# Mutations in a nanobody designed against a RelE/ParE family toxin

The target was a type II toxin-antitoxin system RelE/ParE family toxin from Capnocytophaga.

Target sequence: MDTLKIVWLPQARIQFHEIITYWAEELESVSYVQKIREDVQRVLEILKFSPRIGRTVEDTNEEVRRVTILRNYSIFYKWVEDYHEIQIIAFWDNRNDPNKLDLSY

Starting nanobody, numbered sequentially along the chain: EVQLVESGGGLVQAGGSLGLSCSASGLTSSIIFMGWYRQAPGKQREFVARIFSSGRKKYADTVKGRFTISRDNAKNTVYLQMNSLKPEDTAVYYCSSLTIDGEYYWGQGTLVTVSS

The two are predicted to dock like this:
Amino acid sequence: MDTLKIVWLPQARIQFHEIITYWAEELESVSYVQKIREDVQRVLEILKFSPRIGRTVEDTNEEVRRVTILRNYSIFYKWVEDYHEIQIIAFWDNRNDPNKLDLSY
Amino acid sequence: EVQLVESGGGLVQAGGSLGLSCSASGLTSSIIFMGWYRQAPGKQREFVARIFSSGRKKYADTVKGRFTISRDNAKNTVYLQMNSLKPEDTAVYYCSSLTIDGEYYWGQGTLVTVSS
Repeated sequence: MDTLKIVWLPQARIQFHEIITYWAEELESVSYVQKIREDVQRVLEILKFSPRIGRTVEDTNEEVRRVTILRNYSIFYKWVEDYHEIQIIAFWDNRNDPNKLDLSY
Repeated sequence: EVQLVESGGGLVQAGGSLGLSCSASGLTSSIIFMGWYRQAPGKQREFVARIFSSGRKKYADTVKGRFTISRDNAKNTVYLQMNSLKPEDTAVYYCSSLTIDGEYYWGQGTLVTVSS
């Protein structure tokens, strides 16, 4: 079985980097940053084989799916079959103002 | 391949000084910080010092006032100046780096021995 390719779109990459940087600067230990990265990596590996595990997001014409990690963060993604890809469109802190979340791509 | 390479370790008398350096190569993303940990025989690895890309520095309480961390403006090289060394500072010193992607790297370590 061929695995899907993970592609981080620019918004999602920036959001992920901002969250990692914030906690790396805020905490003495790197353990929470490492936990975020490990759980993200684990979810991405699952998505390569099982792209439908995320819940569909309302008002995206069933194109966008969501997986929550550590209860605090969400990975928003599209499964683009023609390109054999999972496109990561947002990495979101669930405590942020949901009106600022942009899922249009 | 990412590599962190320490240098500068050696034998020094108590009260003396020693400078360590670490160069990072092969990184594919920006560094959030570089720093130093140490591990004495039979003990857990402990934090020593860290310098962030912003220039902000953090030190363990056991080394404050004696150790100074700095970096080259050209980046990817970090230094640890160790003054007023004590036998308790004897350890393998490891360079570490955290990238903006959350990747955490370690060097192989350099031995510092402080004799009484």

All structures and outcomes here were computed, and none was measured.

## Isoleucine 32 to leucine and tyrosine 104 to isoleucine

Predicted affinity increased with these two mutations, and the mutant replaced the starting design as the baseline. In CDR1, Leu32 lay against the target's helical Ile20, Thr21 and Ala24, as isoleucine had. In CDR3, Ile104 kept the tyrosine's contact with target Val30 and added Gln34. The framework residues Tyr37 and Phe47 also engaged target Glu28, so the benefit may have involved a shift in the whole fit.

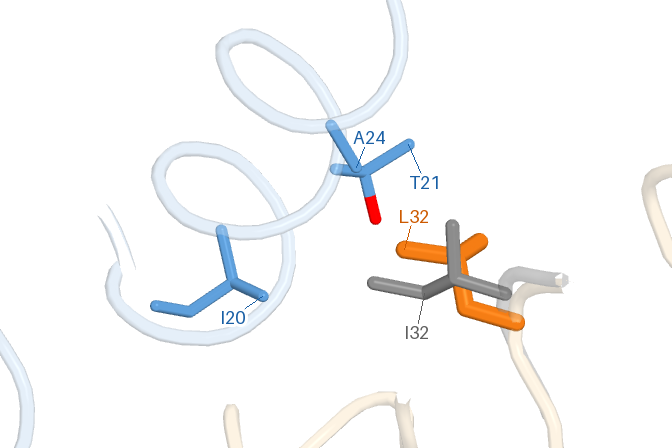
Isoleucine 32 to leucine beside Ile20, Thr21 and Ala24, with the old side chain gray, the new one orange and target residues blue. These views use one predicted model apiece and draw its polar contacts as dashes; only those that persist from model to model count as bonds in the text.

## Phenylalanine 33 to leucine and glycine 102 to alanine

This mutant came out behind the baseline in the prediction. Ala102 in CDR3 settled against target Phe16, Ile20 and Arg37, where glycine had made little contact. Leu33, however, only grazed target Ala24, on which the phenylalanine had rested, and the framework contacts with target Glu28 disappeared.

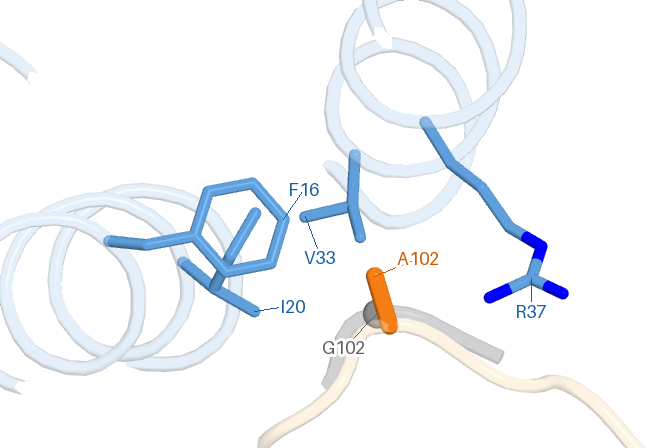
Glycine 102 to alanine, with target Phe16, Ile20, Val33 and Arg37.

## Aspartate 101 to leucine and isoleucine 104 to asparagine

Computed binding went down sharply. Leu101 in CDR3 kept the backbone hydrogen bond to target Arg37 but could not replace the aspartate's bond to His17. Asn104 still met target Val30 and Gln34, although a polar amide probably suited the valine less well.

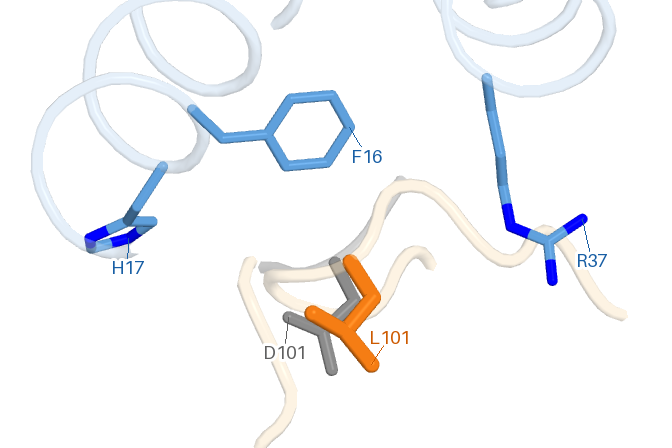
Aspartate 101 to leucine, with target Phe16, His17 and Arg37.

## Leucine 32 to isoleucine and phenylalanine 52 to leucine

The calculation disfavored this pair. Ile32 preserved the leucine's contacts, but in CDR2, Leu52 reached only target Glu25, whereas the aromatic ring had also covered Ala24. Nearby, the nanobody's Lys58 lost its hydrogen bond to the backbone of target Glu25.

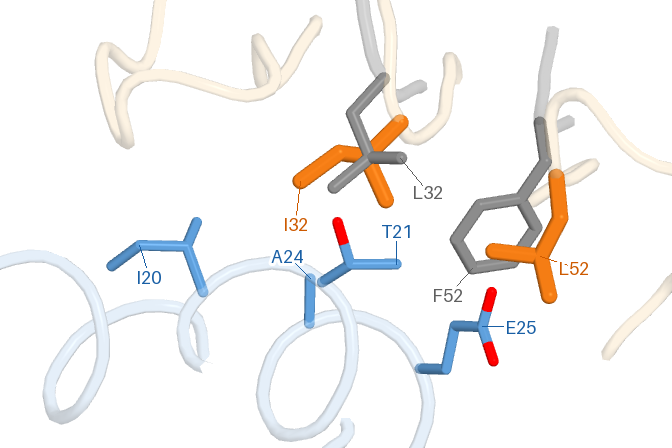
Leucine 32 to isoleucine and phenylalanine 52 to leucine, with target Ile20, Thr21, Ala24 and Glu25.

## Leucine 32 to isoleucine and isoleucine 100 to tyrosine

Predicted affinity decreased relative to the baseline. Ile32 traded target Ala24 for His17, and Tyr100 in CDR3 leaned on that histidine as isoleucine had. The nanobody's Asp101 lost its hydrogen bond to the same residue, perhaps through crowding.

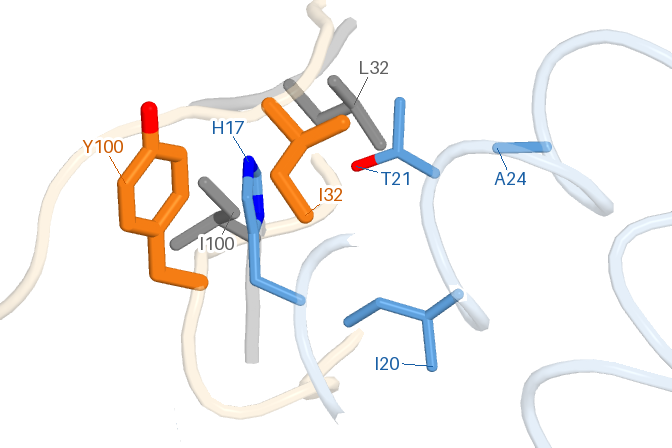
Leucine 32 to isoleucine and isoleucine 100 to tyrosine, with target His17, Ile20, Thr21 and Ala24.

## Lysine 58 to asparagine and aspartate 101 to glutamine

Together these mutations lowered computed binding. The shorter Asn58 in CDR2 no longer reached the backbone of target Glu25, and Gln101 lacked the hydrogen bond to target His17. The nanobody's Arg50 also let go of target Glu28.

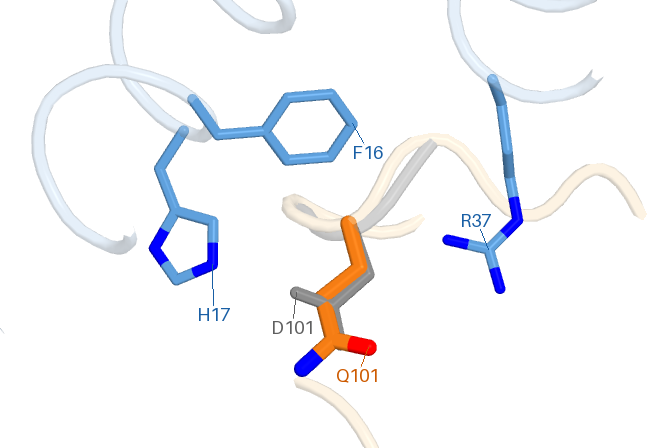
Aspartate 101 to glutamine, with target Phe16, His17 and Arg37.

## Arginine 50 to leucine and arginine 56 to lysine

The mutant fell far behind in the prediction. Arg50 in CDR2 had hydrogen-bonded to the target backbone at Ala24, Leu27 and Glu28, where a helix gives way to a loop. Leucine, with no side-chain donors, made no lasting contact. Lys56 merely brushed target Glu25, with which arginine had formed a salt bridge.

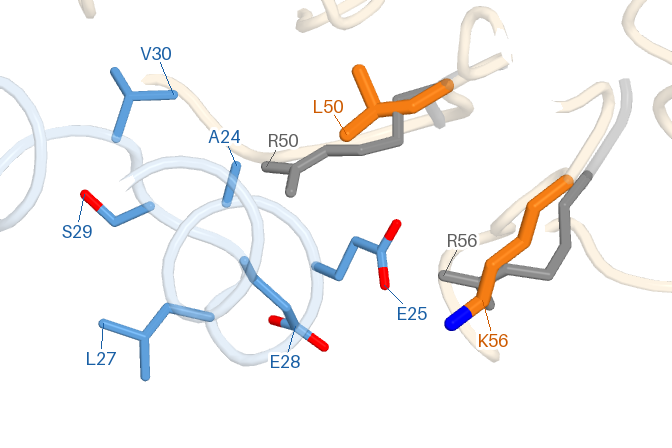
Arginine 50 to leucine and arginine 56 to lysine, with target Ala24, Glu25 and Leu27 through Val30.

## Phenylalanine 52 to asparagine and lysine 58 to arginine

This combination was strongly disfavored by the calculation. Phe52 had covered target Ala24 and Glu25, and Lys58 had bonded to the latter's backbone. The mutant could not be placed reliably on the target, so no new contacts were available to explain the loss.

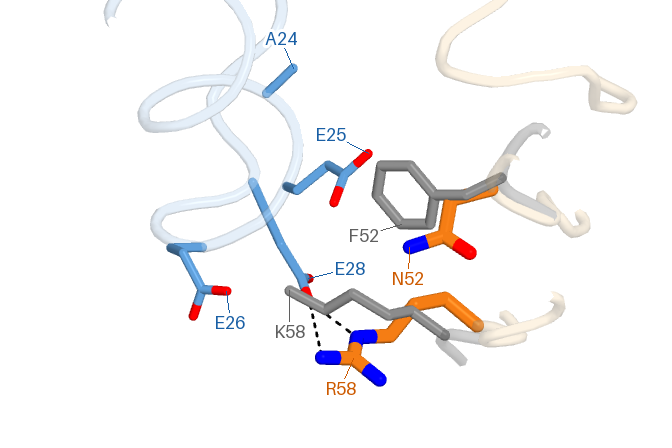
Phenylalanine 52 to asparagine and lysine 58 to arginine, with target Ala24, Glu25, Glu26 and Glu28.

## Phenylalanine 33 to leucine and aspartate 101 to glutamate

Predicted affinity decreased steeply. The longer Glu101 kept the hydrogen bond to target His17 and gained a salt bridge with Arg13. Leu33 lost target Ala24, however, and as in the earlier Leu33 mutant, Tyr37 and Phe47 left target Glu28 while Arg50 left the Ala24 backbone. The repetition suggested that the ring at position 33 supported this part of the interface.

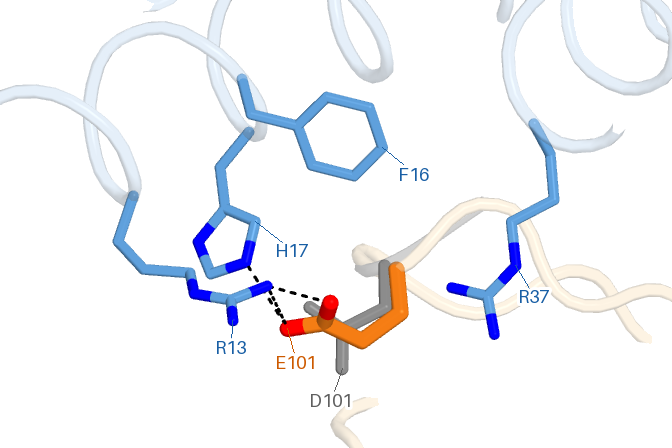
Aspartate 101 to glutamate, with target Arg13, Phe16, His17 and Arg37.

## Arginine 50 to isoleucine and phenylalanine 52 to histidine

Computed binding dropped far below the baseline. The mutations removed both the arginine that bonded to the target backbone and the phenyl ring over target Ala24 and Glu25. The resulting complex was too uncertain to interpret.

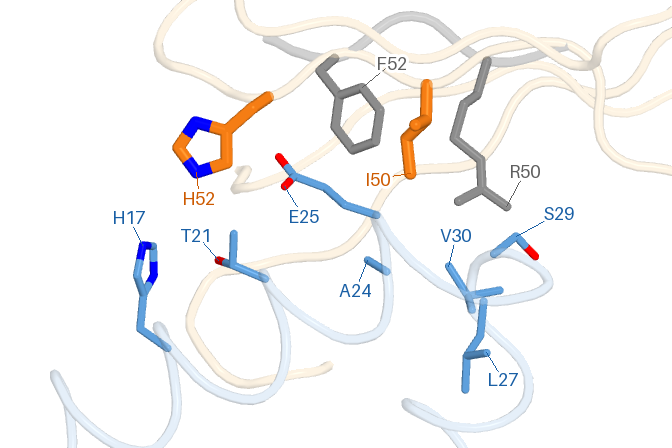
Arginine 50 to isoleucine and phenylalanine 52 to histidine, with target residues including Ala24, Glu25 and Leu27.

## Leucine 32 to isoleucine and aspartate 101 to tryptophan

This mutant came out ahead in the prediction and became the baseline. Trp101 gave up the aspartate's hydrogen bond to target His17 but spread across Trp8, Arg13, Phe16 and His17, retaining the backbone bond to Arg37. A broad indole plausibly suited this largely aromatic patch. Ile32 held target Ile20 and Thr21 but lost Ala24; its contribution was not tested separately.

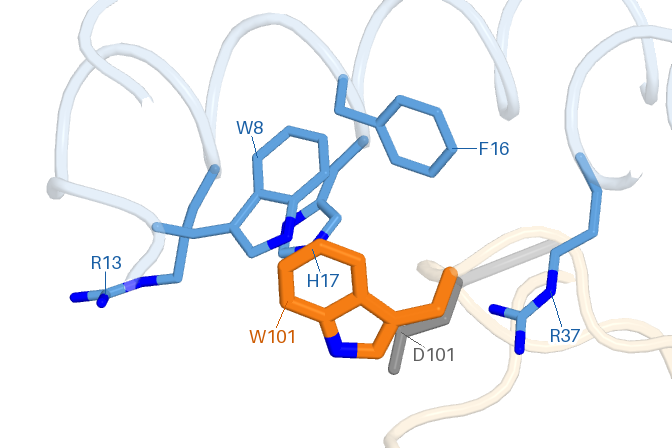
Aspartate 101 to tryptophan, with target Trp8, Arg13, Phe16, His17 and Arg37.

## Isoleucine 100 to tyrosine and tryptophan 101 to glycine

Against the new baseline, predicted affinity decreased. Tyr100 added nothing to the existing contact with target His17. Gly101 left the aromatic patch uncovered and only skimmed target Phe16 and Arg37, consistent with a useful role for the indole.

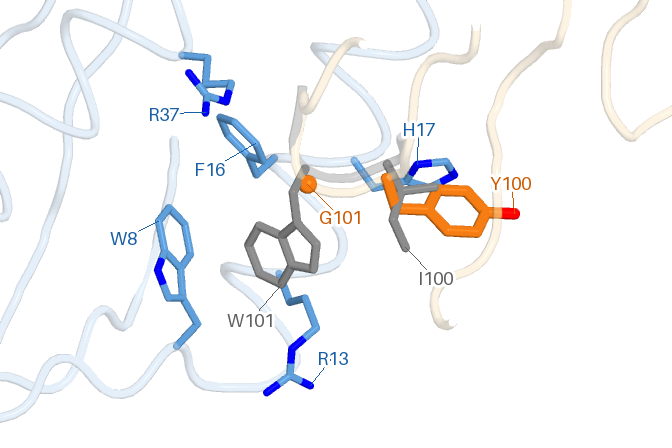
Isoleucine 100 to tyrosine and tryptophan 101 to glycine, with target Trp8, Arg13, Phe16, His17 and Arg37.

## Isoleucine 32 to tyrosine and arginine 50 to isoleucine

The calculation disfavored these mutations heavily. Tyr32 moved off target Ile20 toward Ala24 and hydrogen-bonded to Glu25. Ile50 had no stable partner, so the arginine's bonds to the target backbone were again missing.

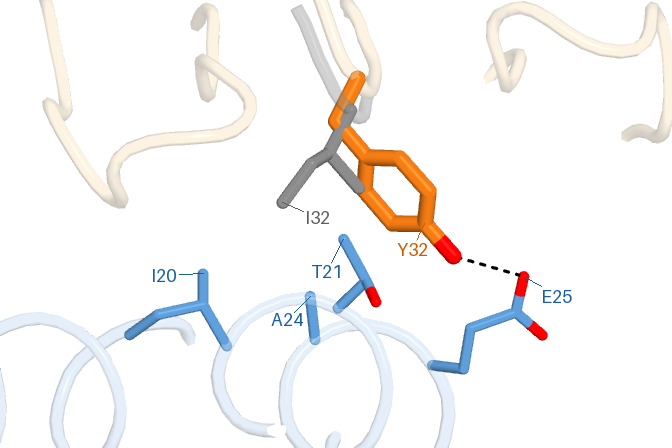
Isoleucine 32 to tyrosine, with target Ile20, Thr21, Ala24 and Glu25.

## Isoleucine 100 to asparagine and glycine 102 to alanine

Computed binding went up, and both mutations entered the baseline. Asn100 stayed against target His17 and added a hydrogen bond that isoleucine could not make. The methyl group of Ala102 nestled against target Phe16, Ile20 and Arg37, as it had in the disfavored mutant that also carried Leu33. Either may have offset the loss of the salt bridge between the nanobody's Glu103 and target Arg37.

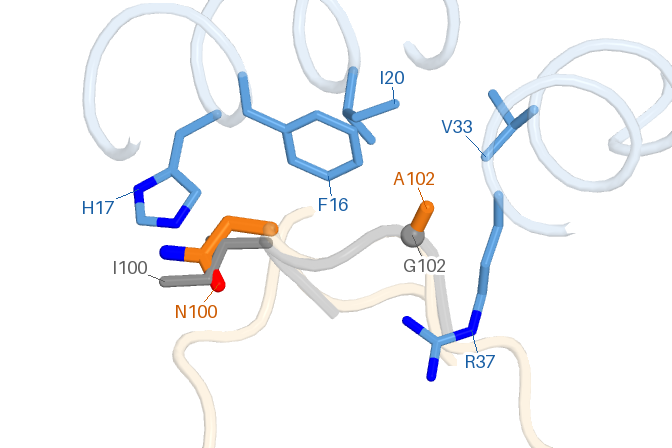
Isoleucine 100 to asparagine and glycine 102 to alanine, with target Phe16, His17, Ile20, Val33 and Arg37.

## Phenylalanine 52 to tryptophan and isoleucine 104 to tryptophan

A large decrease in predicted affinity followed. Trp52 hydrogen-bonded to the backbone of target Ala24 and extended to Glu28, from which Tyr37 and Phe47 of the framework withdrew. Trp104 kept target Val30 but lost Gln34. The added bulk may have disturbed the fit.

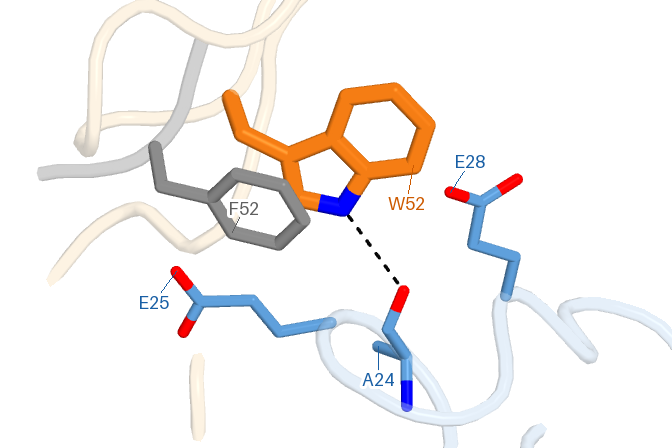
Phenylalanine 52 to tryptophan, with target Ala24, Glu25 and Glu28.

## Arginine 50 to alanine and leucine 98 to isoleucine

In the prediction, this mutant trailed the baseline by a wide margin. Ala50 could not make the arginine's bonds to the target backbone. In CDR3, Ile98 met target Val30 instead of Ala24 and Val33, and the nanobody's Phe33 also slipped off target Ala24.

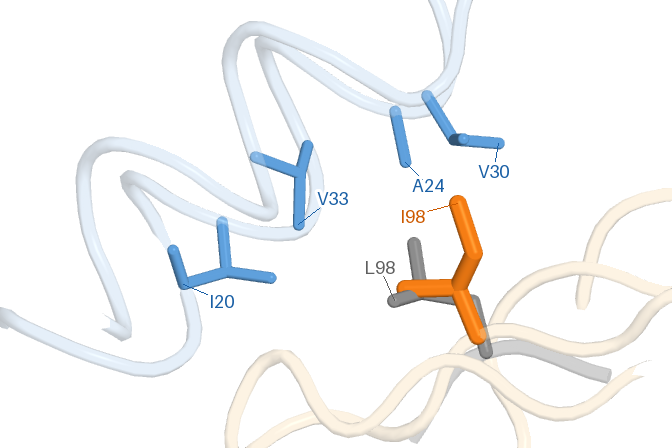
Leucine 98 to isoleucine, with target Ile20, Ala24, Val30 and Val33.

## Phenylalanine 52 to isoleucine and leucine 98 to tyrosine

Computed binding went down greatly. Ile52 kept target Glu25 but lost Ala24, as leucine had. Tyr98 retained target Ala24 and Val33 and added contact with Val30, including a hydrogen bond to its backbone. The contacts alone did not explain so large a fall.

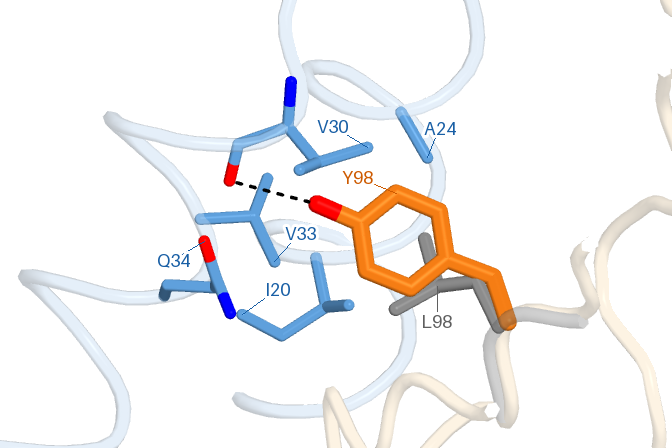
Leucine 98 to tyrosine, with target Ile20, Ala24, Val30, Val33 and Gln34.

## The final design and the target's preferences

The best design overall carried Asn100, Trp101, Ala102 and Ile104, with position 32 back at isoleucine. It came out far ahead of the start in the prediction, with a confidently modelled interface.

Final sequence: EVQLVESGGGLVQAGGSLGLSCSASGLTSSIIFMGWYRQAPGKQREFVARIFSSGRKKYADTVKGRFTISRDNAKNTVYLQMNSLKPEDTAVYYCSSLTNWAEIYWGQGTLVTVSS

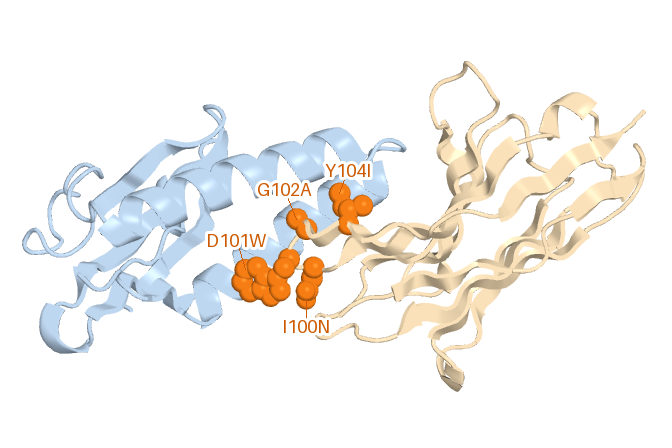
The final complex, with the target pale blue, the nanobody pale orange and side chains that differ from the start as orange spheres.

Because mutations came in pairs, preferences at single positions remained inferences. Around target Ala24 to Glu28, the predictions favored Arg50 as a hydrogen-bond donor to the backbone, supported by Lys58, the phenyl rings of Phe33 and Phe52, and framework Tyr37 and Phe47. Along the target helices, they favored aliphatic side chains: isoleucine or leucine at nanobody position 32, leucine at 98 and isoleucine at 104. Near target Phe16 and His17, they favored a small polar residue at 100, a broad aromatic one at 101 and a methyl group at 102.

The predictions argued against aliphatic replacements for Arg50, against shrinking Phe33 and against every substitution tried for Phe52. New hydrogen bonds or salt bridges did not rescue mutants that gave up these residues.